Tuning a nanobody against a Demequina cysteine-rich secretory protein

The target is a cysteine-rich secretory protein family protein from Demequina, possibly just one domain of it.

Target sequence: MLRRLAGLVATAALLAGCSSTPPPPDELAQEMFDLANEERVAQGVEPVEWSDCLEEKAADRAEPFIDDPDLEHETLMSSCHEGAKAGENLARSNLSAAEVVEAWMNSAGHRANLLDADFTIGAVTCVLADPGPEGEDSGMRACSFLYEGESPE

Starting nanobody, numbered sequentially along the chain: QVQLQESGGGLVQPGGSLRLSCAASGRTSSDYTDGWFRQAPGKGREFVASIDGIDGSTDYTDSVKGRFTISRDNAKNTMYLQMNNLKPEDTATYYCARLDFGDYENTYGLTIHWGQGTQVTVSS

The two are predicted to dock like this:
Amino acid sequence: MLRRLAGLVATAALLAGCSSTPPPPDELAQEMFDLANEERVAQGVEPVEWSDCLEEKAADRAEPFIDDPDLEHETLMSSCHEGAKAGENLARSNLSAAEVVEAWMNSAGHRANLLDADFTIGAVTCVLADPGPEGEDSGMRACSFLYEGESPE
Amino acid sequence: QVQLQESGGGLVQPGGSLRLSCAASGRTSSDYTDGWFRQAPGKGREFVASIDGIDGSTDYTDSVKGRFTISRDNAKNTMYLQMNNLKPEDTATYYCARLDFGDYENTYGLTIHWGQGTQVTVSS
């Protein structure tokens, strides 16, 4: 998949012409989750169910990137469905949910996680990133989308 | 960390031309896309053009097709935006950006890096 984000990013940017800031983190996270599930259904894959357990874990995964633009992190292990397959898509950007999901779909690894039929639960947590000196919203968000399958027997 | 530095903005008459440059330093993953965005006062930031860092494929927003050309000199780690037949509606701060795609086992990252911006003003 060599085509990049350009078409959708242009469209989303035009639609966001009245605002240069993405939605609040909780709304952004829900929007990413919904768009990812729409893409799964469009590709013939069952949507994942939202998991409050994964939501808490996704917060832990996103937090290191609040002040650090380099995406380095610990190896991902399943934590909600013991022994299950696990995957993670991260984004640190000021892009819209639609732009991020399209970028993920145009990246082989991100797309493979997003469309993996073995995943049955998921959740997204986004946090404000690069805050101003007084905690001002810079428009940057750090997001983790966690997926897990079912525990093996 | 990636650092991006734009140059080449300025004041130009309608129908004129400018060439913007974006020099990148620092190291990213092997999978990235570079692009130009612009923001006029009181408006959201909009996509202008992109170029894939590996295969060089390009894309453009409709309003600049046929007038703008994005290119890249890999030896200089620099991308360019040649802007021809400039119109008043092209007036904006132009930002270069890099979408950096990383992977770490079963975790895949997407990070956007921004330059500081360069002003383009098209006025008679």

Every structure and effect on binding here is computed, so treat each as an informed guess rather than a measurement.

The first mutant is D103E, at a CDR3 position with no steady target contact. The predicted binding call is an improvement, and it becomes the incumbent, the design that further swaps build on. The glutamate finds no steady partner either, so the contacts don't explain the gain.

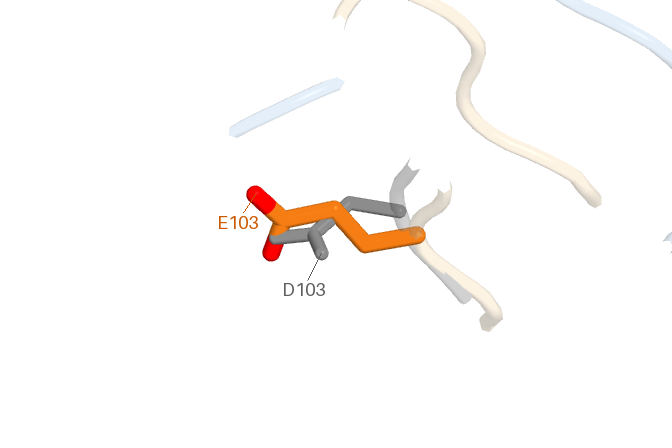
D103E, with the old side chain gray and the new one orange; target residues, blue in other close-ups, are too distant to draw. Dashes in these pictures mark polar contacts in a single prediction; some don't hold up in repeat predictions, and the text doesn't count them.

Next, T33I in CDR1 joins G102Y and I112L in CDR3. In the incumbent, T33 has no steady partner, G102 grazes target H110, and I112 pairs backbones with target R92 while touching S93. Modelled engagement improves, and all three carry forward. I33 now meets target L5, Y102 lies against target L71 and E72 and hydrogen-bonds to the H73 backbone, and L112 adds target L95. Extra hydrophobic contact may help, though no single swap can take the credit.

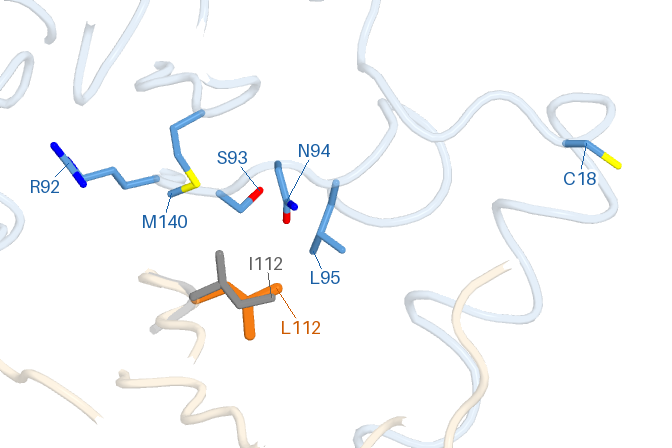
I112L among target R92, S93, N94 and L95.

T111K replaces a CDR3 threonine that touches target R92 and hydrogen-bonds to the P69 backbone. Against the incumbent, the predicted advantage goes to the mutant, which takes over. The pose shifts, and the lysine rests against target F65 and R92 while bonding to the backbones of F65 and D68. Its length probably brings a positive amine to the carbonyl oxygens at a helix end.

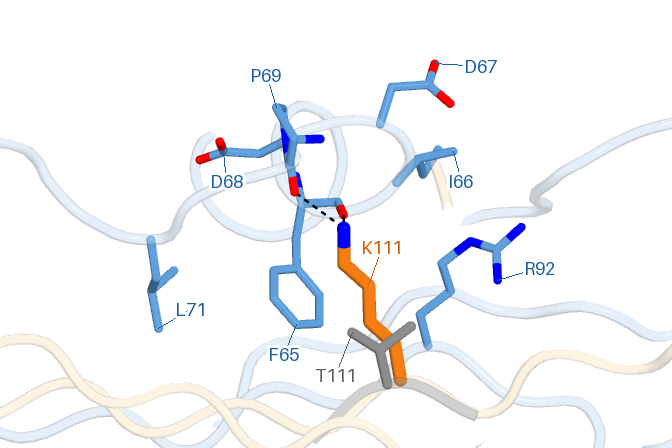
T111K with target F65, D68, P69 and R92.

L112K puts a charge where leucine sits against target S93 and L95. Introduced into this binder, it is a large predicted setback. In a shifted pose, the lysine keeps its pairing with target R92 and bonds to N94 and the L15 and A16 backbones, but leaves L95. New hydrogen bonds apparently cannot make up for disturbing a nonpolar fit.

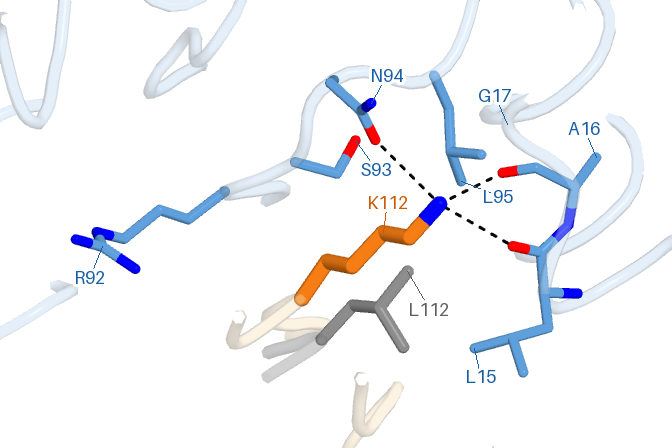
L112K with target L15, A16, R92, N94 and L95.

F101L removes a CDR3 ring that lies against target R3 and S107. The mutant shows essentially unchanged predicted binding and is not kept. Leucine only brushes target R3 and H110, suggesting that the ring itself is dispensable.

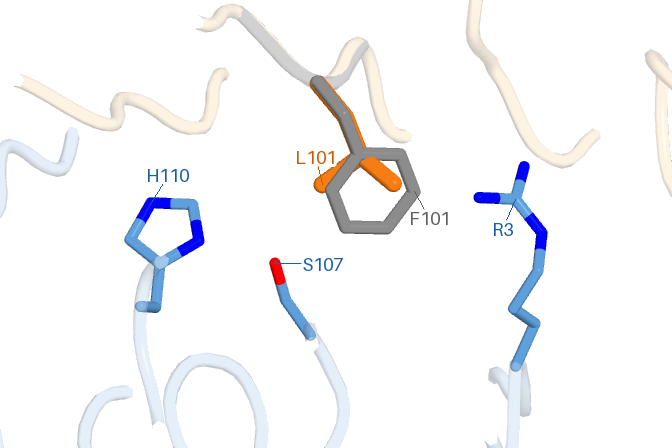
F101L near target R3, S107 and H110.

Y104R changes a CDR3 tyrosine touching target L71, E72 and E74. The prediction reads as a probably neutral change, so tyrosine stays. Arginine still touches target L71 and bonds to its backbone, perhaps an even trade for the ring's wider contact.

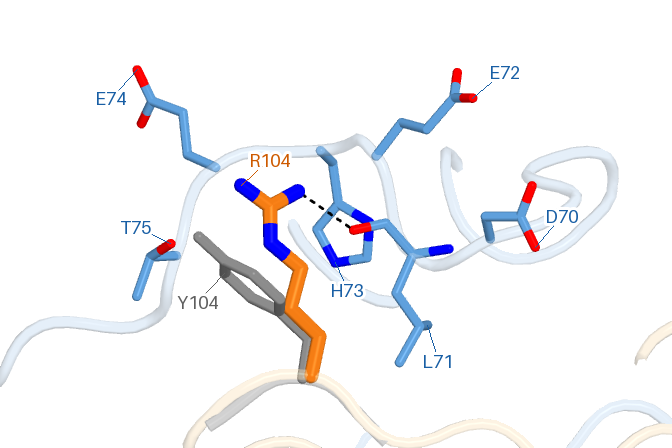
Y104R beside the target loop from D70 to T75.

G35I in CDR1 comes with Y104W and L110S in CDR3. G35 grazes target L5, and Y104 lies along the target's L71 loop. Binder L110 pairs backbones with target L90 and R92 and nestles among A91, A103, W104 and H110. The computed binding call is weaker than the incumbent's. The isoleucine meets target L5, and the tryptophan meets target F65 and H73. Serine keeps the backbone pairing and bonds to target W104, but loses leucine's packing. Emptying that pocket is a plausible cause, though the swaps aren't separated.

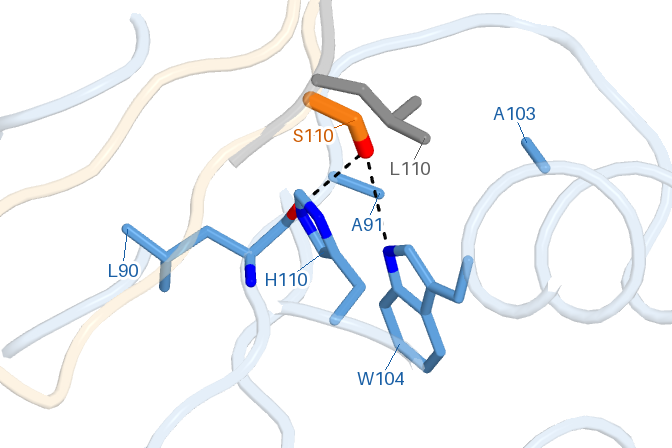
L110S among target L90, A91, A103, W104 and H110.

I33L reshapes the CDR1 side chain resting on target R3 and L5. Predicted engagement is comparable to that of the incumbent, which stays. Leucine holds both contacts and adds target R4, so the exact branching seems unimportant.

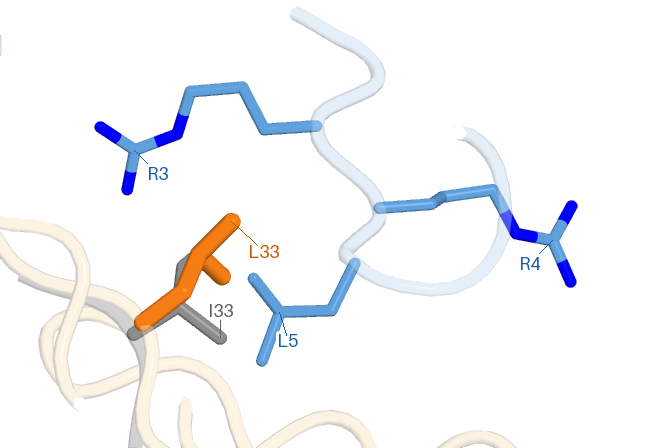
I33L beside target R3, R4 and L5.

R27Y in CDR1 is combined with L112W and H113E in CDR3. R27 touches target P69 and forms a salt bridge with D70, L112 pairs with target R92, and H113 only skims that arginine. In this matchup, the predicted advantage goes to the incumbent. The pose moves, Y27 has no steady partner, and E113 sits near the like-charged target D70. W112 reaches target M140 and N94 but loses the backbone pairing. Any of these changes could contribute.

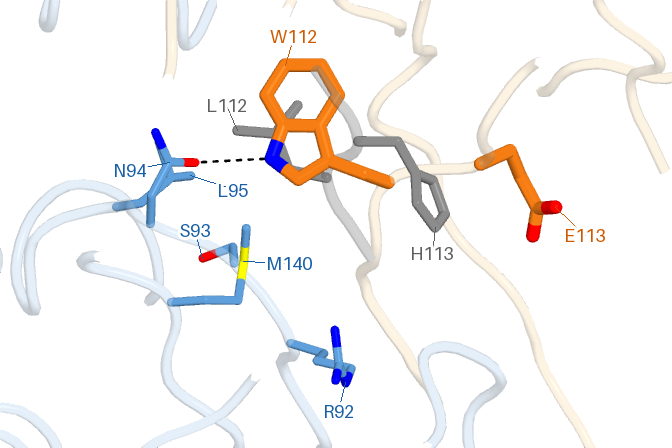
L112W and H113E with target R92, S93, N94 and M140.

F101S trades the ring against target R3 and S107 for a small polar group. In this binder, it is an expected setback for binding. Serine only skims target R3 and H110, and binder L110 loses contact with target A91. Leucine made similarly faint contacts without a penalty, so hydrophobic bulk here may help support the loop.

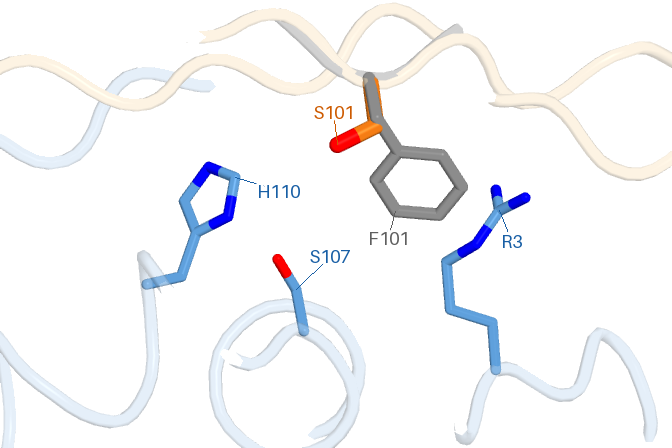
F101S near target R3, S107 and H110.

Y102F removes the hydroxyl from a tyrosine that, in the incumbent, lies against target F65 and L71. The mutant shows reduced binding in the prediction. The ring keeps target F65 but exchanges L71 for L90, and binder Y104 and T107 also lose target L71. The hydroxyl may help orient the ring and its neighbors.

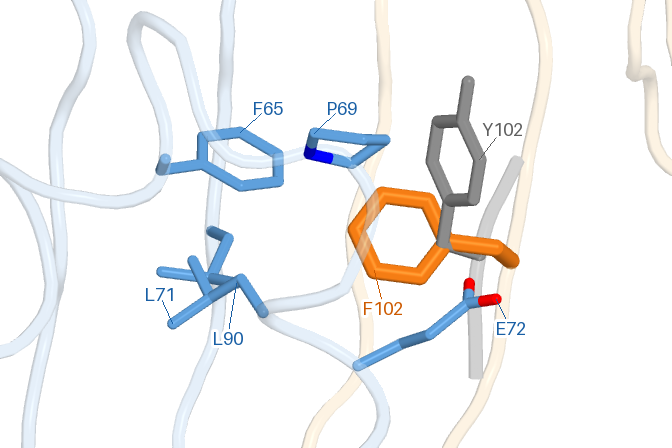
Y102F with target F65, L71 and L90.

S50D adds an acid in CDR2, where serine touches target L5. It is modelled as probably neutral and is not adopted. The aspartate gains a salt bridge with target R4 and a bond to the L5 backbone. Binder D59 already pairs with that arginine, so another acid may add little.

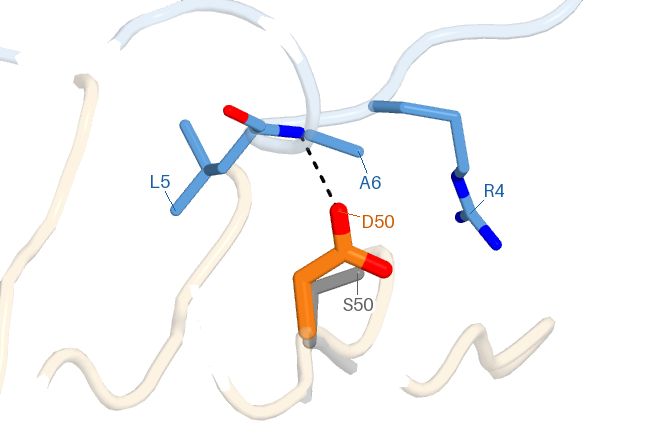
S50D beside target R4, L5 and A6.

K111W replaces the lysine bonded to the target's F65 and D68 backbones. The call on predicted binding is weaker than the incumbent's. The pose shifts as tryptophan spreads over target F65, P69, L71, L90 and R92 and bonds to the P69 backbone. Broader contact seems a poor substitute for lysine's well-placed amine.

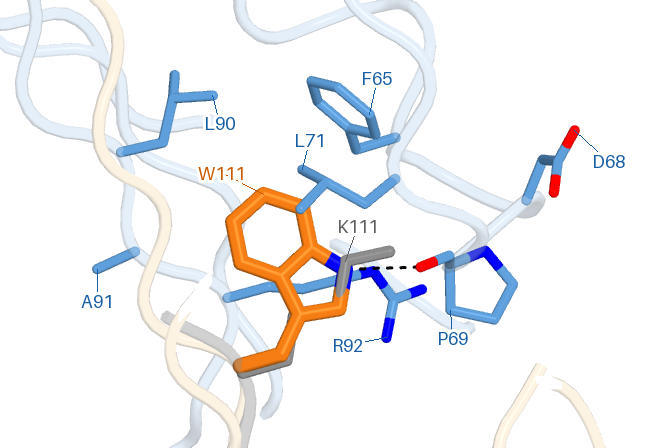
K111W among target F65, P69, L71, L90 and R92.

K111Y puts a different ring in place of that lysine, beside target F65 and R92. Computed engagement falls relative to the incumbent. Tyrosine touches target R92 and bonds to H73, but it too gives up the F65 and D68 backbone bonds, again suggesting that they matter.

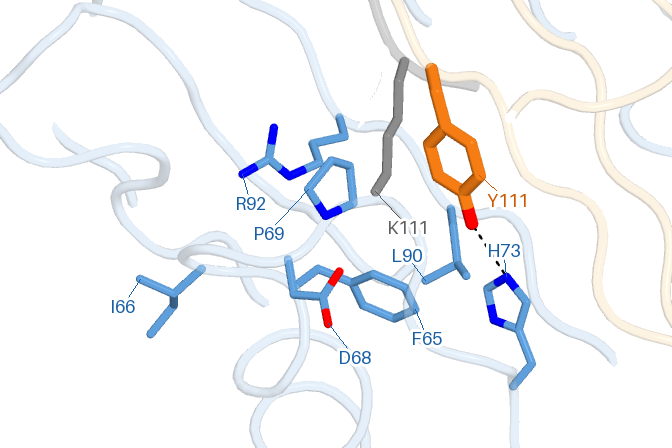
K111Y with target F65, D68, H73 and R92.

R27F, Y102W and H113D together alter the salt bridge to target D70, the ring against target F65 and L71, and a glancing contact with target R92. Head to head, the incumbent has the predicted advantage. The pose changes, neither F27 nor D113 holds a steady contact, and W102 trades target L71 for L90. That echoes Y102F, although the lost salt bridge could matter as much.

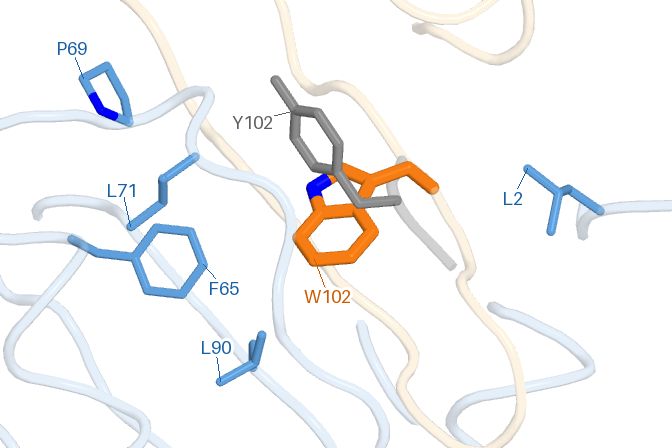
Y102W with target F65, P69, L71 and L90.

L110E places an acid where leucine nestles among target A91, A103, W104 and H110. Introduced here, it is a large setback for predicted binding. The pose shifts, and the residue retains only its backbone pairing with target R92. Burying a charge in this largely nonpolar pocket is probably too costly.

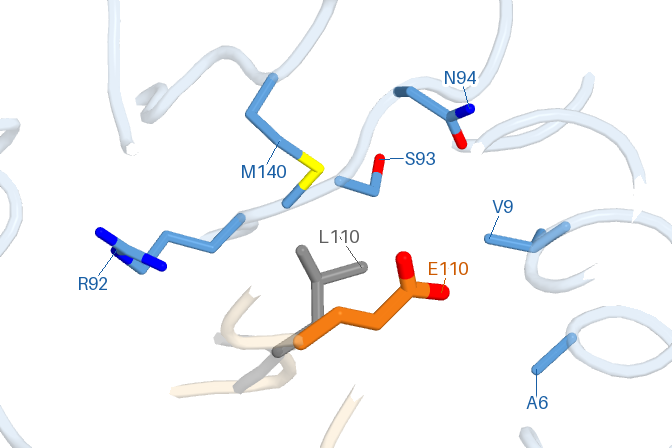
L110E, with the old binder laid onto the new pose, near target A6, V9, R92, S93 and N94.

The best design overall carries T33I, G102Y, D103E, T111K and I112L. It is predicted to bind far better than the start, with a confidently modelled interface.

Final sequence: QVQLQESGGGLVQPGGSLRLSCAASGRTSSDYIDGWFRQAPGKGREFVASIDGIDGSTDYTDSVKGRFTISRDNAKNTMYLQMNNLKPEDTATYYCARLDFYEYENTYGLKLHWGQGTQVTVSS

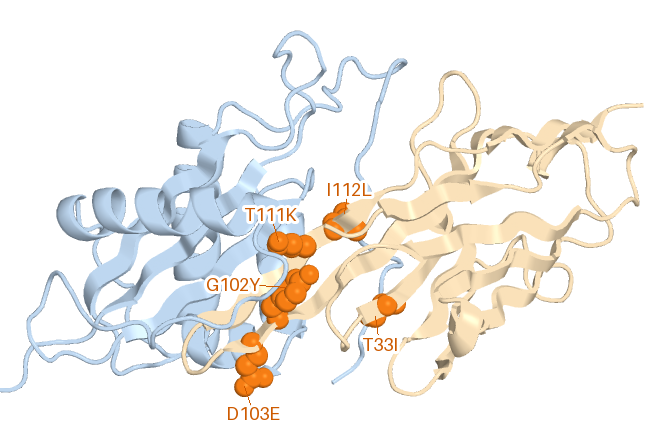
The final complex, with the target pale blue, the binder pale orange and the side chains changed from the start as orange spheres.

For this target, the predictions favor a CDR3 that runs alongside the target strand from E88 to R92, pairing backbones through binder N106, Y108, L110 and L112. They favor leucine at 110 for the pocket by target W104, lysine at 111 to reach the target's F65 and D68 backbones, and a medium aliphatic side chain at 112. Nearby, tyrosine suits 102 and hydrophobic bulk suits 101, while glutamate at 103 helps for no visible reason.

Around that core, binder R27 pairs with target D70, binder acids meet target R3 and R4, and binder I33, F37 and F47 gather around target L5. Binder positions 33, 50 and 104 tolerate some variation. The predictions argue most strongly against an acid at 110 or a lysine at 112, and also against aromatic rings at 111, serine at 101 and removing the hydroxyl at 102.